The target was a DUF924 domain-containing protein from Hyphomicrobiales.

Target sequence: MMNDRALELLDAWWEIGEEGWYSQSDETDAMLKERFGDMVEAARAGKLDHWQDAPHTTLALLLLLDQLPRNIFRGTPEAFSSDAQAMTVADAARAKNFDKAYHGVARGFFYMPYMHCEDLEAQNTCCDIFRQIGNQNGYYYALVHMDAIRRFGRFPHRNKILGRVTTPEEEVYMKTGGFSA

Starting binder sequence: MSKKEEVKRLFKKLFALLKDGGDFGEEKKALKEELEDLIESAFGPEAAEIFKNNVESFEALQKHRPKRFAKKMLNPEELMELLEEALRRKKR

Predicted starting complex, target first:
Amino acid sequence: MMNDRALELLDAWWEIGEEGWYSQSDETDAMLKERFGDMVEAARAGKLDHWQDAPHTTLALLLLLDQLPRNIFRGTPEAFSSDAQAMTVADAARAKNFDKAYHGVARGFFYMPYMHCEDLEAQNTCCDIFRQIGNQNGYYYALVHMDAIRRFGRFPHRNKILGRVTTPEEEVYMKTGGFSA
Amino acid sequence: MSKKEEVKRLFKKLFALLKDGGDFGEEKKALKEELEDLIESAFGPEAAEIFKNNVESFEALQKHRPKRFAKKMLNPEELMELLEEALRRKKR
């Protein structure tokens, strides 16, 4: 029963596809909130931690902790509130080789928590992973994320959302083609 | 026939059985066990683990009436590349 909800999420996420994952859509955000909002809250409350027992339920849990909050809570601090949980799940998944059950973009979602972390060590790990598996597109995005963290220790584009005061250096970075998600 | 070529042949057979969705549970179980042993022998224990985890995820997805996600995971050539990559890492 609970595994059926994980598979439902995976199918829905792949129905959206790459075109939908990297663009903003109020319709997609509303659909994800309506269908999976209860599971996002359950995941954040630690009630789905047993999903780490298998690769596909771990992938679904990572989507609930890392991806879906960015859709459901778009434009608010809540969007980032479970990033640390996602990082813990990703670390455990890699230790169990669950990421290696997948290839392509599916495998990449195991590494998004590192890419989203405002920590240089996590960013370096993300860059190393994508380089080593030969995913050039992932490596490009990892380097772009890492560059922001290398420069400022944080993502400047999150400052307004998080109520952080933007420095003059961050302002220049953003105005001159700096990374923004 | 090399062990690698035998793995490819058995992959096609396994994936056909998994796609069929029929009551071939004993045949599927025997084939999965044969493949796991052969992959470990030919590509090492990490590759066998990759195969085991991949097949487990695919079986779960097939029972859910998979669409886009399962279609991307139903690619024997991509799985073979993962196994060969694991072997290359072990031989370093």
């Amino acid at each position: 029963m609970m595994n059926d909800r994980a598979l439902e999420l995976l199918d829905a996420w792949w129905e959206i596809g790459e075109e939908g994952w990297y663009s903003q859509s109020d319709e997609t955000d509303a659909m994800l909130k309506e269908r999976f909002g209860d599971m996002v809250e359950a995941a954040r409350a630690g009630k789905l931690d047993h999903w780490q027992d298998a690769p596909h339920t771990t992938l679904a849990l990572l989507l609930l902790l890392d991806q879906l909050p960015r859709n459901i809570f778009r434009g608010t601090p809540e969007a980032f509130s479970s990033d640390a949980q996602a990082m813990t799940v990703a670390d455990a998944a890699r230790a169990k080789n669950f990421d290696k059950a997948y290839h392509g973009v599916a495998r990449g979602f195991f590494y998004m928590p590192y890419m989203h972390c405002e920590d240089l060590e996590a960013q370096n790990t993300c860059c190393d992973i994508f380089r080593q598996i030969g995913n050039q597109n992932g490596y490009y995005y990892a380097l772009v994320h890492m560059d922001a963290i290398r420069r400022f220790g944080r993502f400047p584009h999150r400052n307004k959302i998080l109520g952080r005061v933007t420095t003059p250096e961050e302002e220049v970075y953003m105005k001159t083609g700096g990374f923004s998600a | 026939m090399s062990k690698k070529e035998e793995v490819k042949r058995l992959f096609k057979k396994l994936f056909a059985l998994l796609k069929d969705g029929g009551d071939f549970g004993e045949e599927k179980k025997a084939l999965k066990e044969e493949l796991e042993d052969l992959i470990e022998s030919a590509f090492g224990p990490e590759a066998a683990e990759i195969f085991k985890n991949n097949v487990e995820s695919f079986e779960a997805l097939q029972k859910h009436r998979p669409k886009r996600f399962a279609k991307k995971m139903l690619n024997p050539e991509e799985l073979m590349e993962l196994l060969e990559e694991a072997l290359r890492r072990k031989k370093r």

All structures and outcomes described here were predicted by computation, and none was tested experimentally.

Round 1 introduced L61A+P66A into the binder and was predicted to improve binding greatly. The starting design had no reliable placement on the target, whereas the variant settled with loop residue Ala66 against target Leu7 and Asp11, and Ala61, in helix 3, just grazing Leu7. Removing bulk or the rigidity of proline may have let this corner approach the target, although neither mutation was tested alone. The variant became the working design.

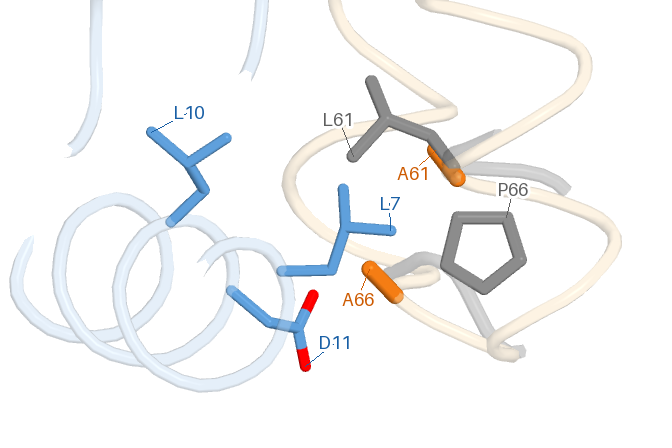
P66A and L61A beside target Leu7, Leu10 and Asp11, with old side chains in gray, new ones in orange and target residues in blue. Throughout, dashed lines are the polar contacts of just the one model drawn; the text counts only contacts that most of the models share.

In round 2, I50E+R65H was computed to be strongly unfavorable and was discarded. Glu50 in binder helix 3 lay against target Lys100 as isoleucine had, but formed no salt bridge, and loop position 65 lost its marginal contact with target Asp11. Binder Leu82 also separated from target Ala101 and Tyr102, suggesting a disturbance beyond the mutated sites.

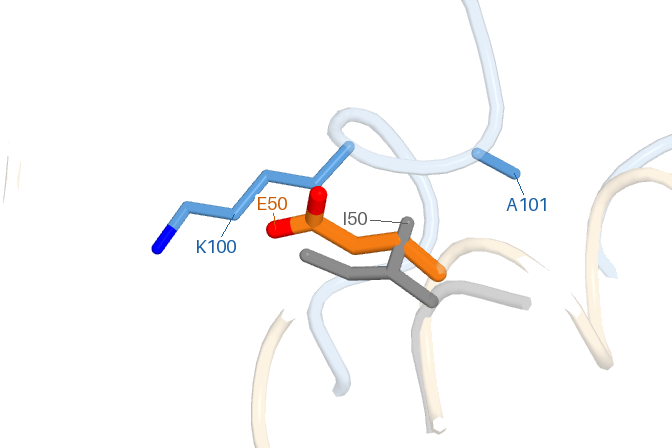
I50E beside target Lys100 and Ala101.

The round 3 variant, A66Q+R68Y, was predicted to bind worse and was not kept. Binder Gln66 retained the contacts of alanine. In helix 4, Tyr68 stayed against target Asp11, Trp14 and Glu15 but could not reproduce arginine's salt bridge to Glu15. The lost charge or the fit of either new side chain could have contributed.

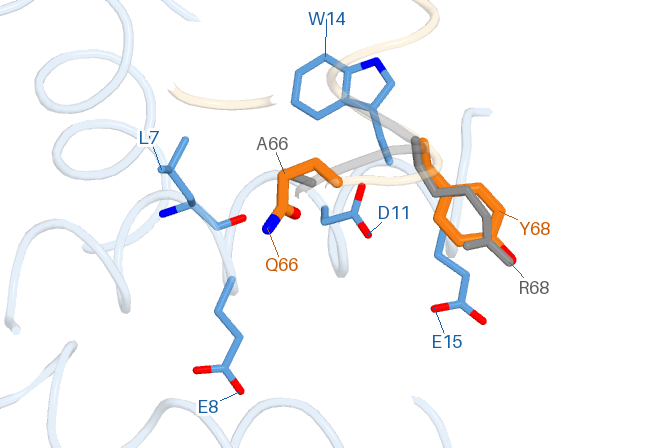
R68Y and A66Q near target Leu7, Asp11, Trp14 and Glu15.

Round 4 tested I50L+A61L, which was predicted to destabilize the complex severely. Binder Ile50 had rested on target Lys100 and Ala61 had skimmed target Leu7, but the variant could not be placed reliably and was dropped. The similarly unplaced starting design also carried Leu61, suggesting limited room there, though I50L may have shared responsibility.

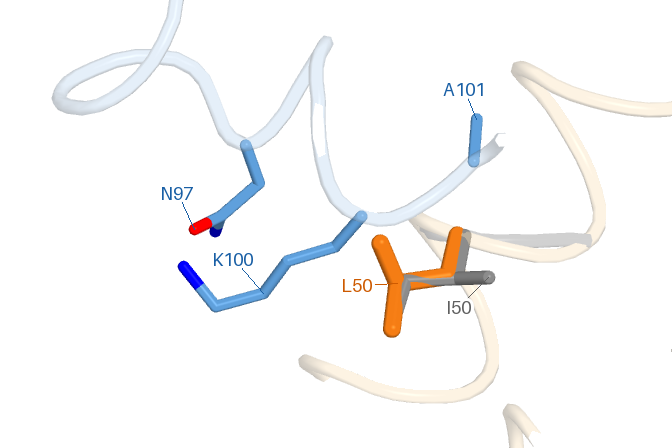
I50L, superimposed on the earlier design's pose, near target Asn97, Lys100 and Ala101.

For S57E+H64W in round 5, the predicted effect was strongly negative, and the working design stood. In binder helix 3, Ser57 had hydrogen-bonded to target Tyr102, and His64 to target Asp4. With larger side chains at both sites, no dependable binding arrangement emerged, so crowding was a plausible but unconfirmed cause.

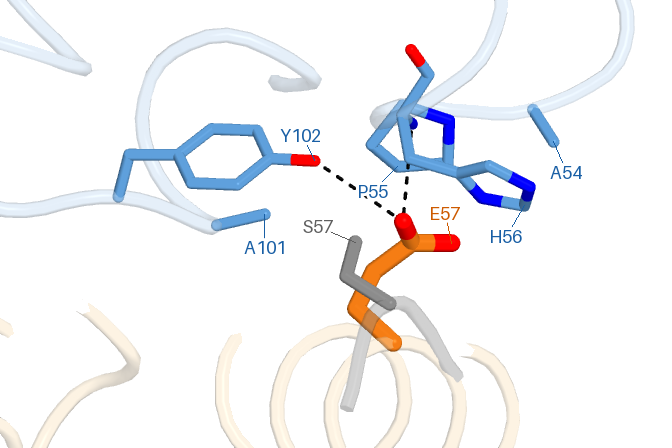
S57E among target Pro55, His56, Ala101 and Tyr102.

Round 6 combined I50E+K67V, which was predicted to impair binding greatly and was rejected. Binder Ile50 had contacted target Lys100, and the backbone of Lys67, at the start of helix 4, had hydrogen-bonded to target Asp11. The variant had no well-defined position on the target. This second setback with Glu50 cast suspicion on it, although valine's poor helix propensity may also have mattered.

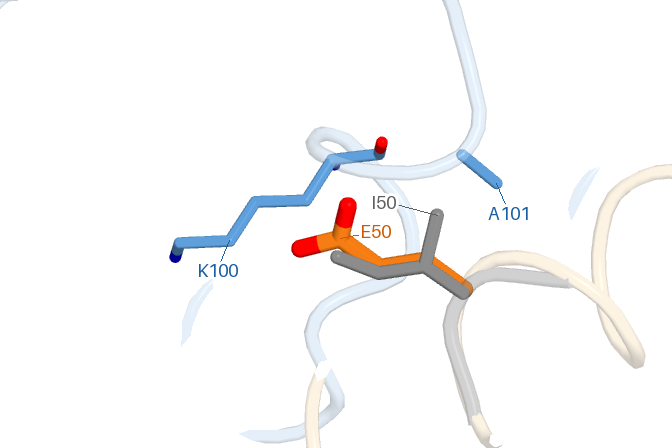
I50E, overlaid on the earlier design's pose, with target Lys100 and Ala101.

In round 7, R68Q+E78A left predicted binding essentially unchanged and was not adopted. Binder Gln68 kept the backbone hydrogen bond to target Asp11 and still lay against Trp14 and Glu15, while Ala78 in helix 5 still met target His103. The salt bridge to Glu15 thus appeared dispensable, making side-chain fit the likelier problem in round 3.

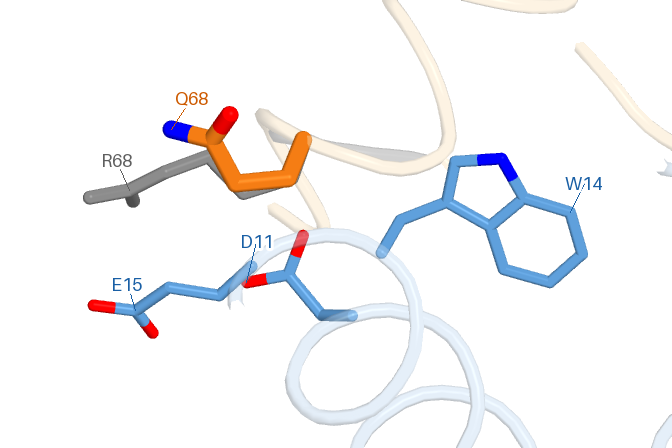
R68Q beside target Asp11, Trp14 and Glu15.

F69M+L82R, in round 8, was computed to be highly unfavorable and was set aside. Phe69 in binder helix 4 had occupied a hydrophobic patch of target Leu7, Leu10, Trp14 and Leu59; methionine lost Leu7 and reached Tyr102. In helix 5, Arg82 traded leucine's packing against target Ala101, Tyr102 and His103 for hydrogen bonds to that loop's backbone, and brought a like charge near target Arg107. Poorer packing and repulsion were both plausible costs.

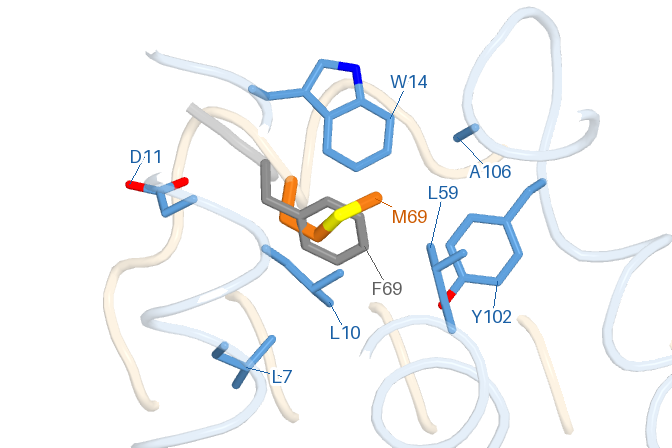
F69M among target Leu7, Leu10, Trp14, Leu59 and Tyr102.

The round 9 variant, S57N+R89E, was predicted to bind far worse and was discarded. Binder Asn57 hydrogen-bonded to target His56 and Tyr102 but no longer nestled against the tyrosine. Glu89 in helix 5 removed a like-charge encounter with target Arg107 and formed a salt bridge with target Lys100. These polar gains apparently did not offset the lost packing, which extended to binder Asn53 and Ala60.

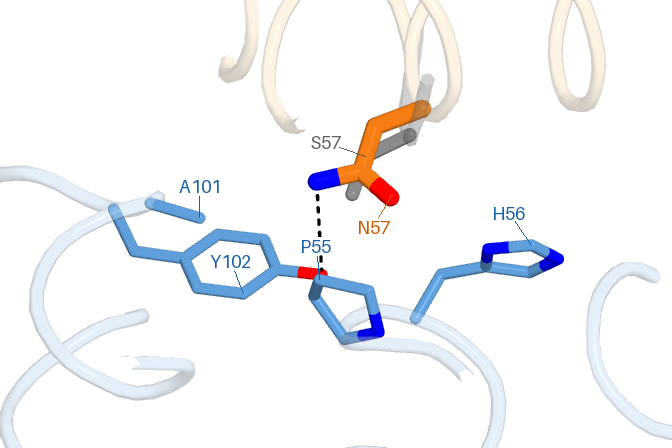
S57N near target Pro55, His56, Ala101 and Tyr102.

Round 10 brought H64L+L82E, which was predicted to destabilize the complex greatly and was not retained. Binder Leu64 still touched target Asp4 and Leu7 but lacked histidine's hydrogen bond. Binder Glu82 gained a salt bridge to target Arg107, while binder Glu85 lost its own, and leucine's packing disappeared. Both charges at position 82 had now accompanied large losses, suggesting a nonpolar preference.

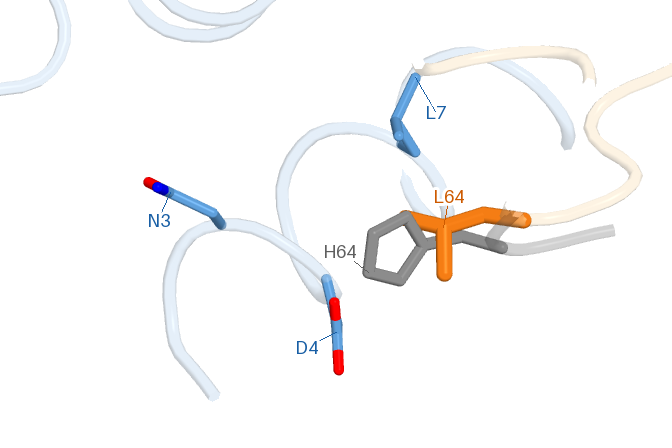
H64L beside target Asn3, Asp4 and Leu7.

In round 11, K72V+R89D was computed to be roughly neutral, leaving the working design in place. Val72 in binder helix 4 touched target Trp14 as lysine had, and binder Asp89 and Glu46 formed salt bridges with target Lys100, without evident benefit. Tolerance of an acid at position 89 pointed toward S57N as the main liability in round 9.

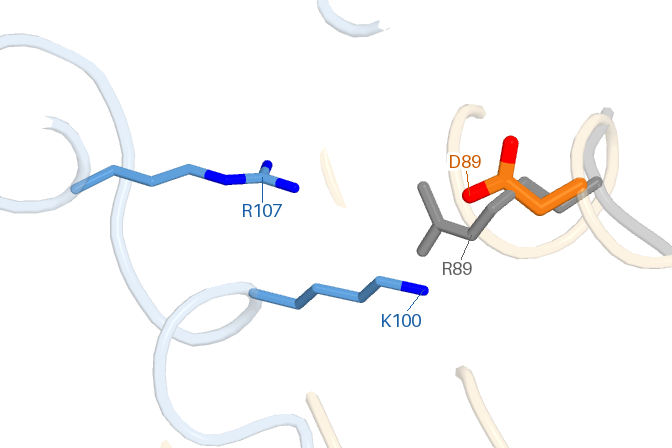
R89D with target Lys100 and Arg107.

The predicted effect of N54I+F69V in round 12 was strongly negative, and the pair was dropped. Binder Ile54, in helix 3, could not make asparagine's hydrogen bond to the backbone of target Ala101. Binder Val69 kept target Leu7 and Leu10 but lost Trp14, Leu59 and the backbone bond to Asp11. The binder shifted on the target, consistent with weakened anchoring at either site.

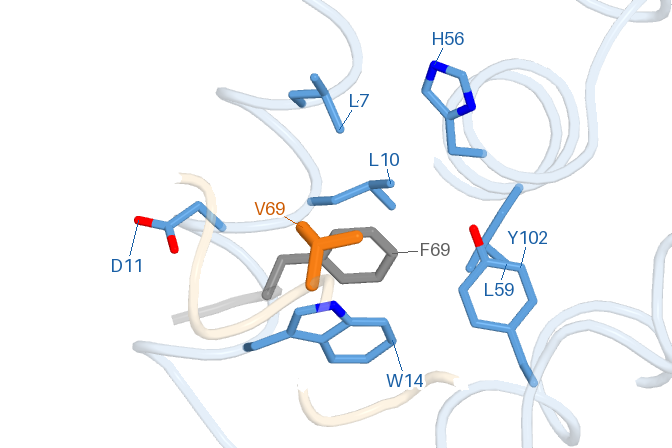
F69V among target Leu7, Leu10, Asp11, Trp14 and Leu59.

Round 13 tested R68S+R92Q, which was predicted to stabilize the complex and was carried into the working design. Binder Ser68 gave up the salt bridge to target Glu15 but kept its backbone bond to Asp11 and its contact with Trp14 and Glu15. Terminal position 92 made no lasting contact before or after. Among several small rearrangements, binder Ala60 reached target Leu7, but the contacts did not clearly explain the gain.

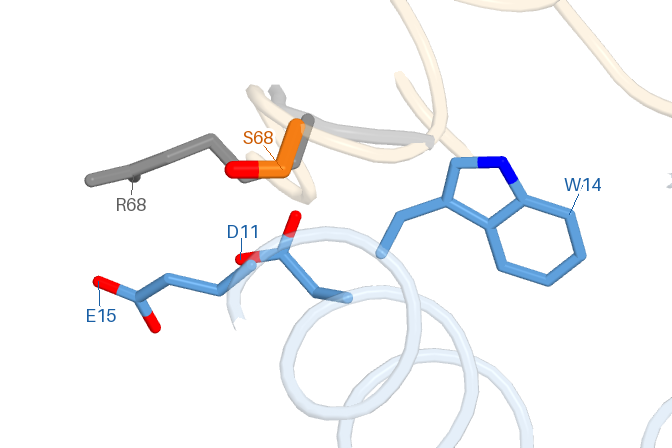
R68S beside target Asp11, Trp14 and Glu15.

In round 14, H64E+K72Y was predicted to improve binding and gave a new working design. Binder Lys72 had touched only target Trp14, whereas tyrosine also lay against target His103, Val105 and Ala106 and hydrogen-bonded to their backbone. Binder Glu64 kept target Leu7 but lost Asp4. The aromatic ring and its hydroxyl were the likelier source of the gain, although K72Y was not tested alone.

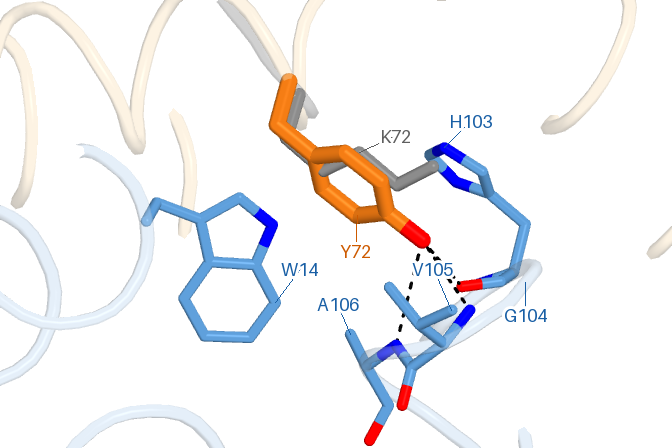
K72Y with target Trp14, His103, Gly104, Val105 and Ala106.

N54H+A66S, in round 15, was predicted to impair binding and was rejected. Binder His54 preserved the hydrogen bond to the backbone of target Ala101. Binder Ser66 added hydrogen bonds to target Asp11 and the Leu7 backbone but lost alanine's packing against Leu7. Together with round 3, this suggested that polar side chains suited position 66 less well, perhaps because of the cost of shedding water.

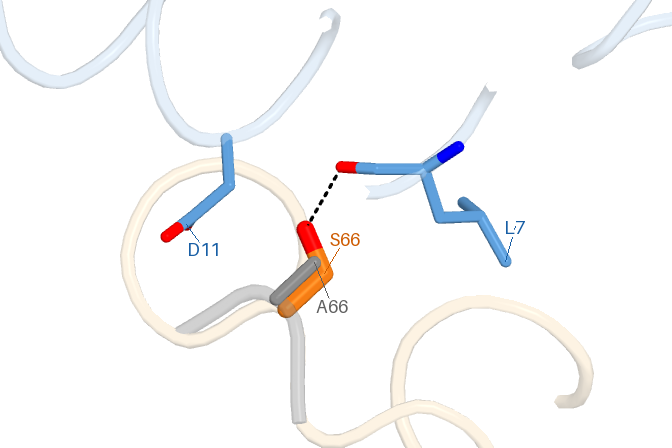
A66S beside target Leu7 and Asp11.

Round 16 introduced N53F+A61V, which was computed to be strongly unfavorable and was not kept. In binder helix 3, Phe53 added target Phe98 to the existing contact with Pro55, and Val61 still only brushed target Leu7. However, binder Ala66 and Phe69 both lost Leu7, and Tyr72 lost a hydrogen bond to the backbone of target His103. Added bulk at either site may have displaced these neighbors, in line with the earlier results for Leu61.

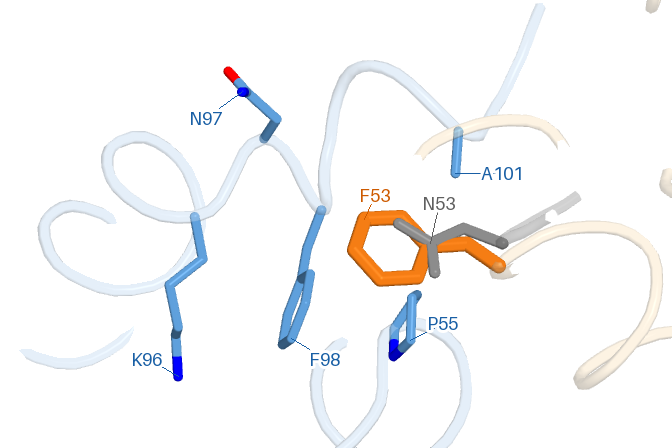
N53F near target Pro55, Lys96, Asn97 and Phe98.

The best design overall came from round 14 and carried L61A+H64E+P66A+R68S+K72Y+R92Q. It was predicted to bind far better than the starting design, with a confidently modelled interface.

Final binder sequence: MSKKEEVKRLFKKLFALLKDGGDFGEEKKALKEELEDLIESAFGPEAAEIFKNNVESFEAAQKERAKSFAKYMLNPEELMELLEEALRRKKQ

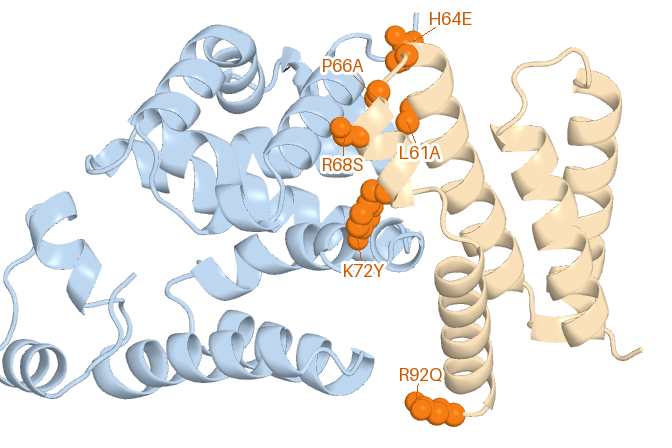
The final complex, with the target in pale blue, the binder in pale orange and side chains that differ from the start as orange spheres.

Although mutations came in pairs and individual preferences remained inferences, the predictions favored a binder anchored by aromatic residues in helix 4. Phe69 covered target Leu7, Leu10, Trp14 and Leu59, and Tyr72 bridged target Trp14 and the backbone from His103 to Ala106. The backbone of binder residues 67 to 69 hydrogen-bonded to target Asp11, an acid well suited to the start of a helix. Small side chains were favored nearby: alanine at binder positions 61 and 66, and serine at 68. Along target Lys100 to Tyr102, the predictions favored nonpolar Ile50 and Leu82 and the compact hydrogen-bonding residues Asn54 and Ser57, while binder Glu85 paired with target Arg107.

They disfavored extra bulk at binder positions 57 and 61, polar residues at 66, glutamate at 50, either charge at 82 and loss of the ring at 69. New salt bridges or hydrogen bonds brought no predicted benefit when they came at the expense of hydrophobic packing.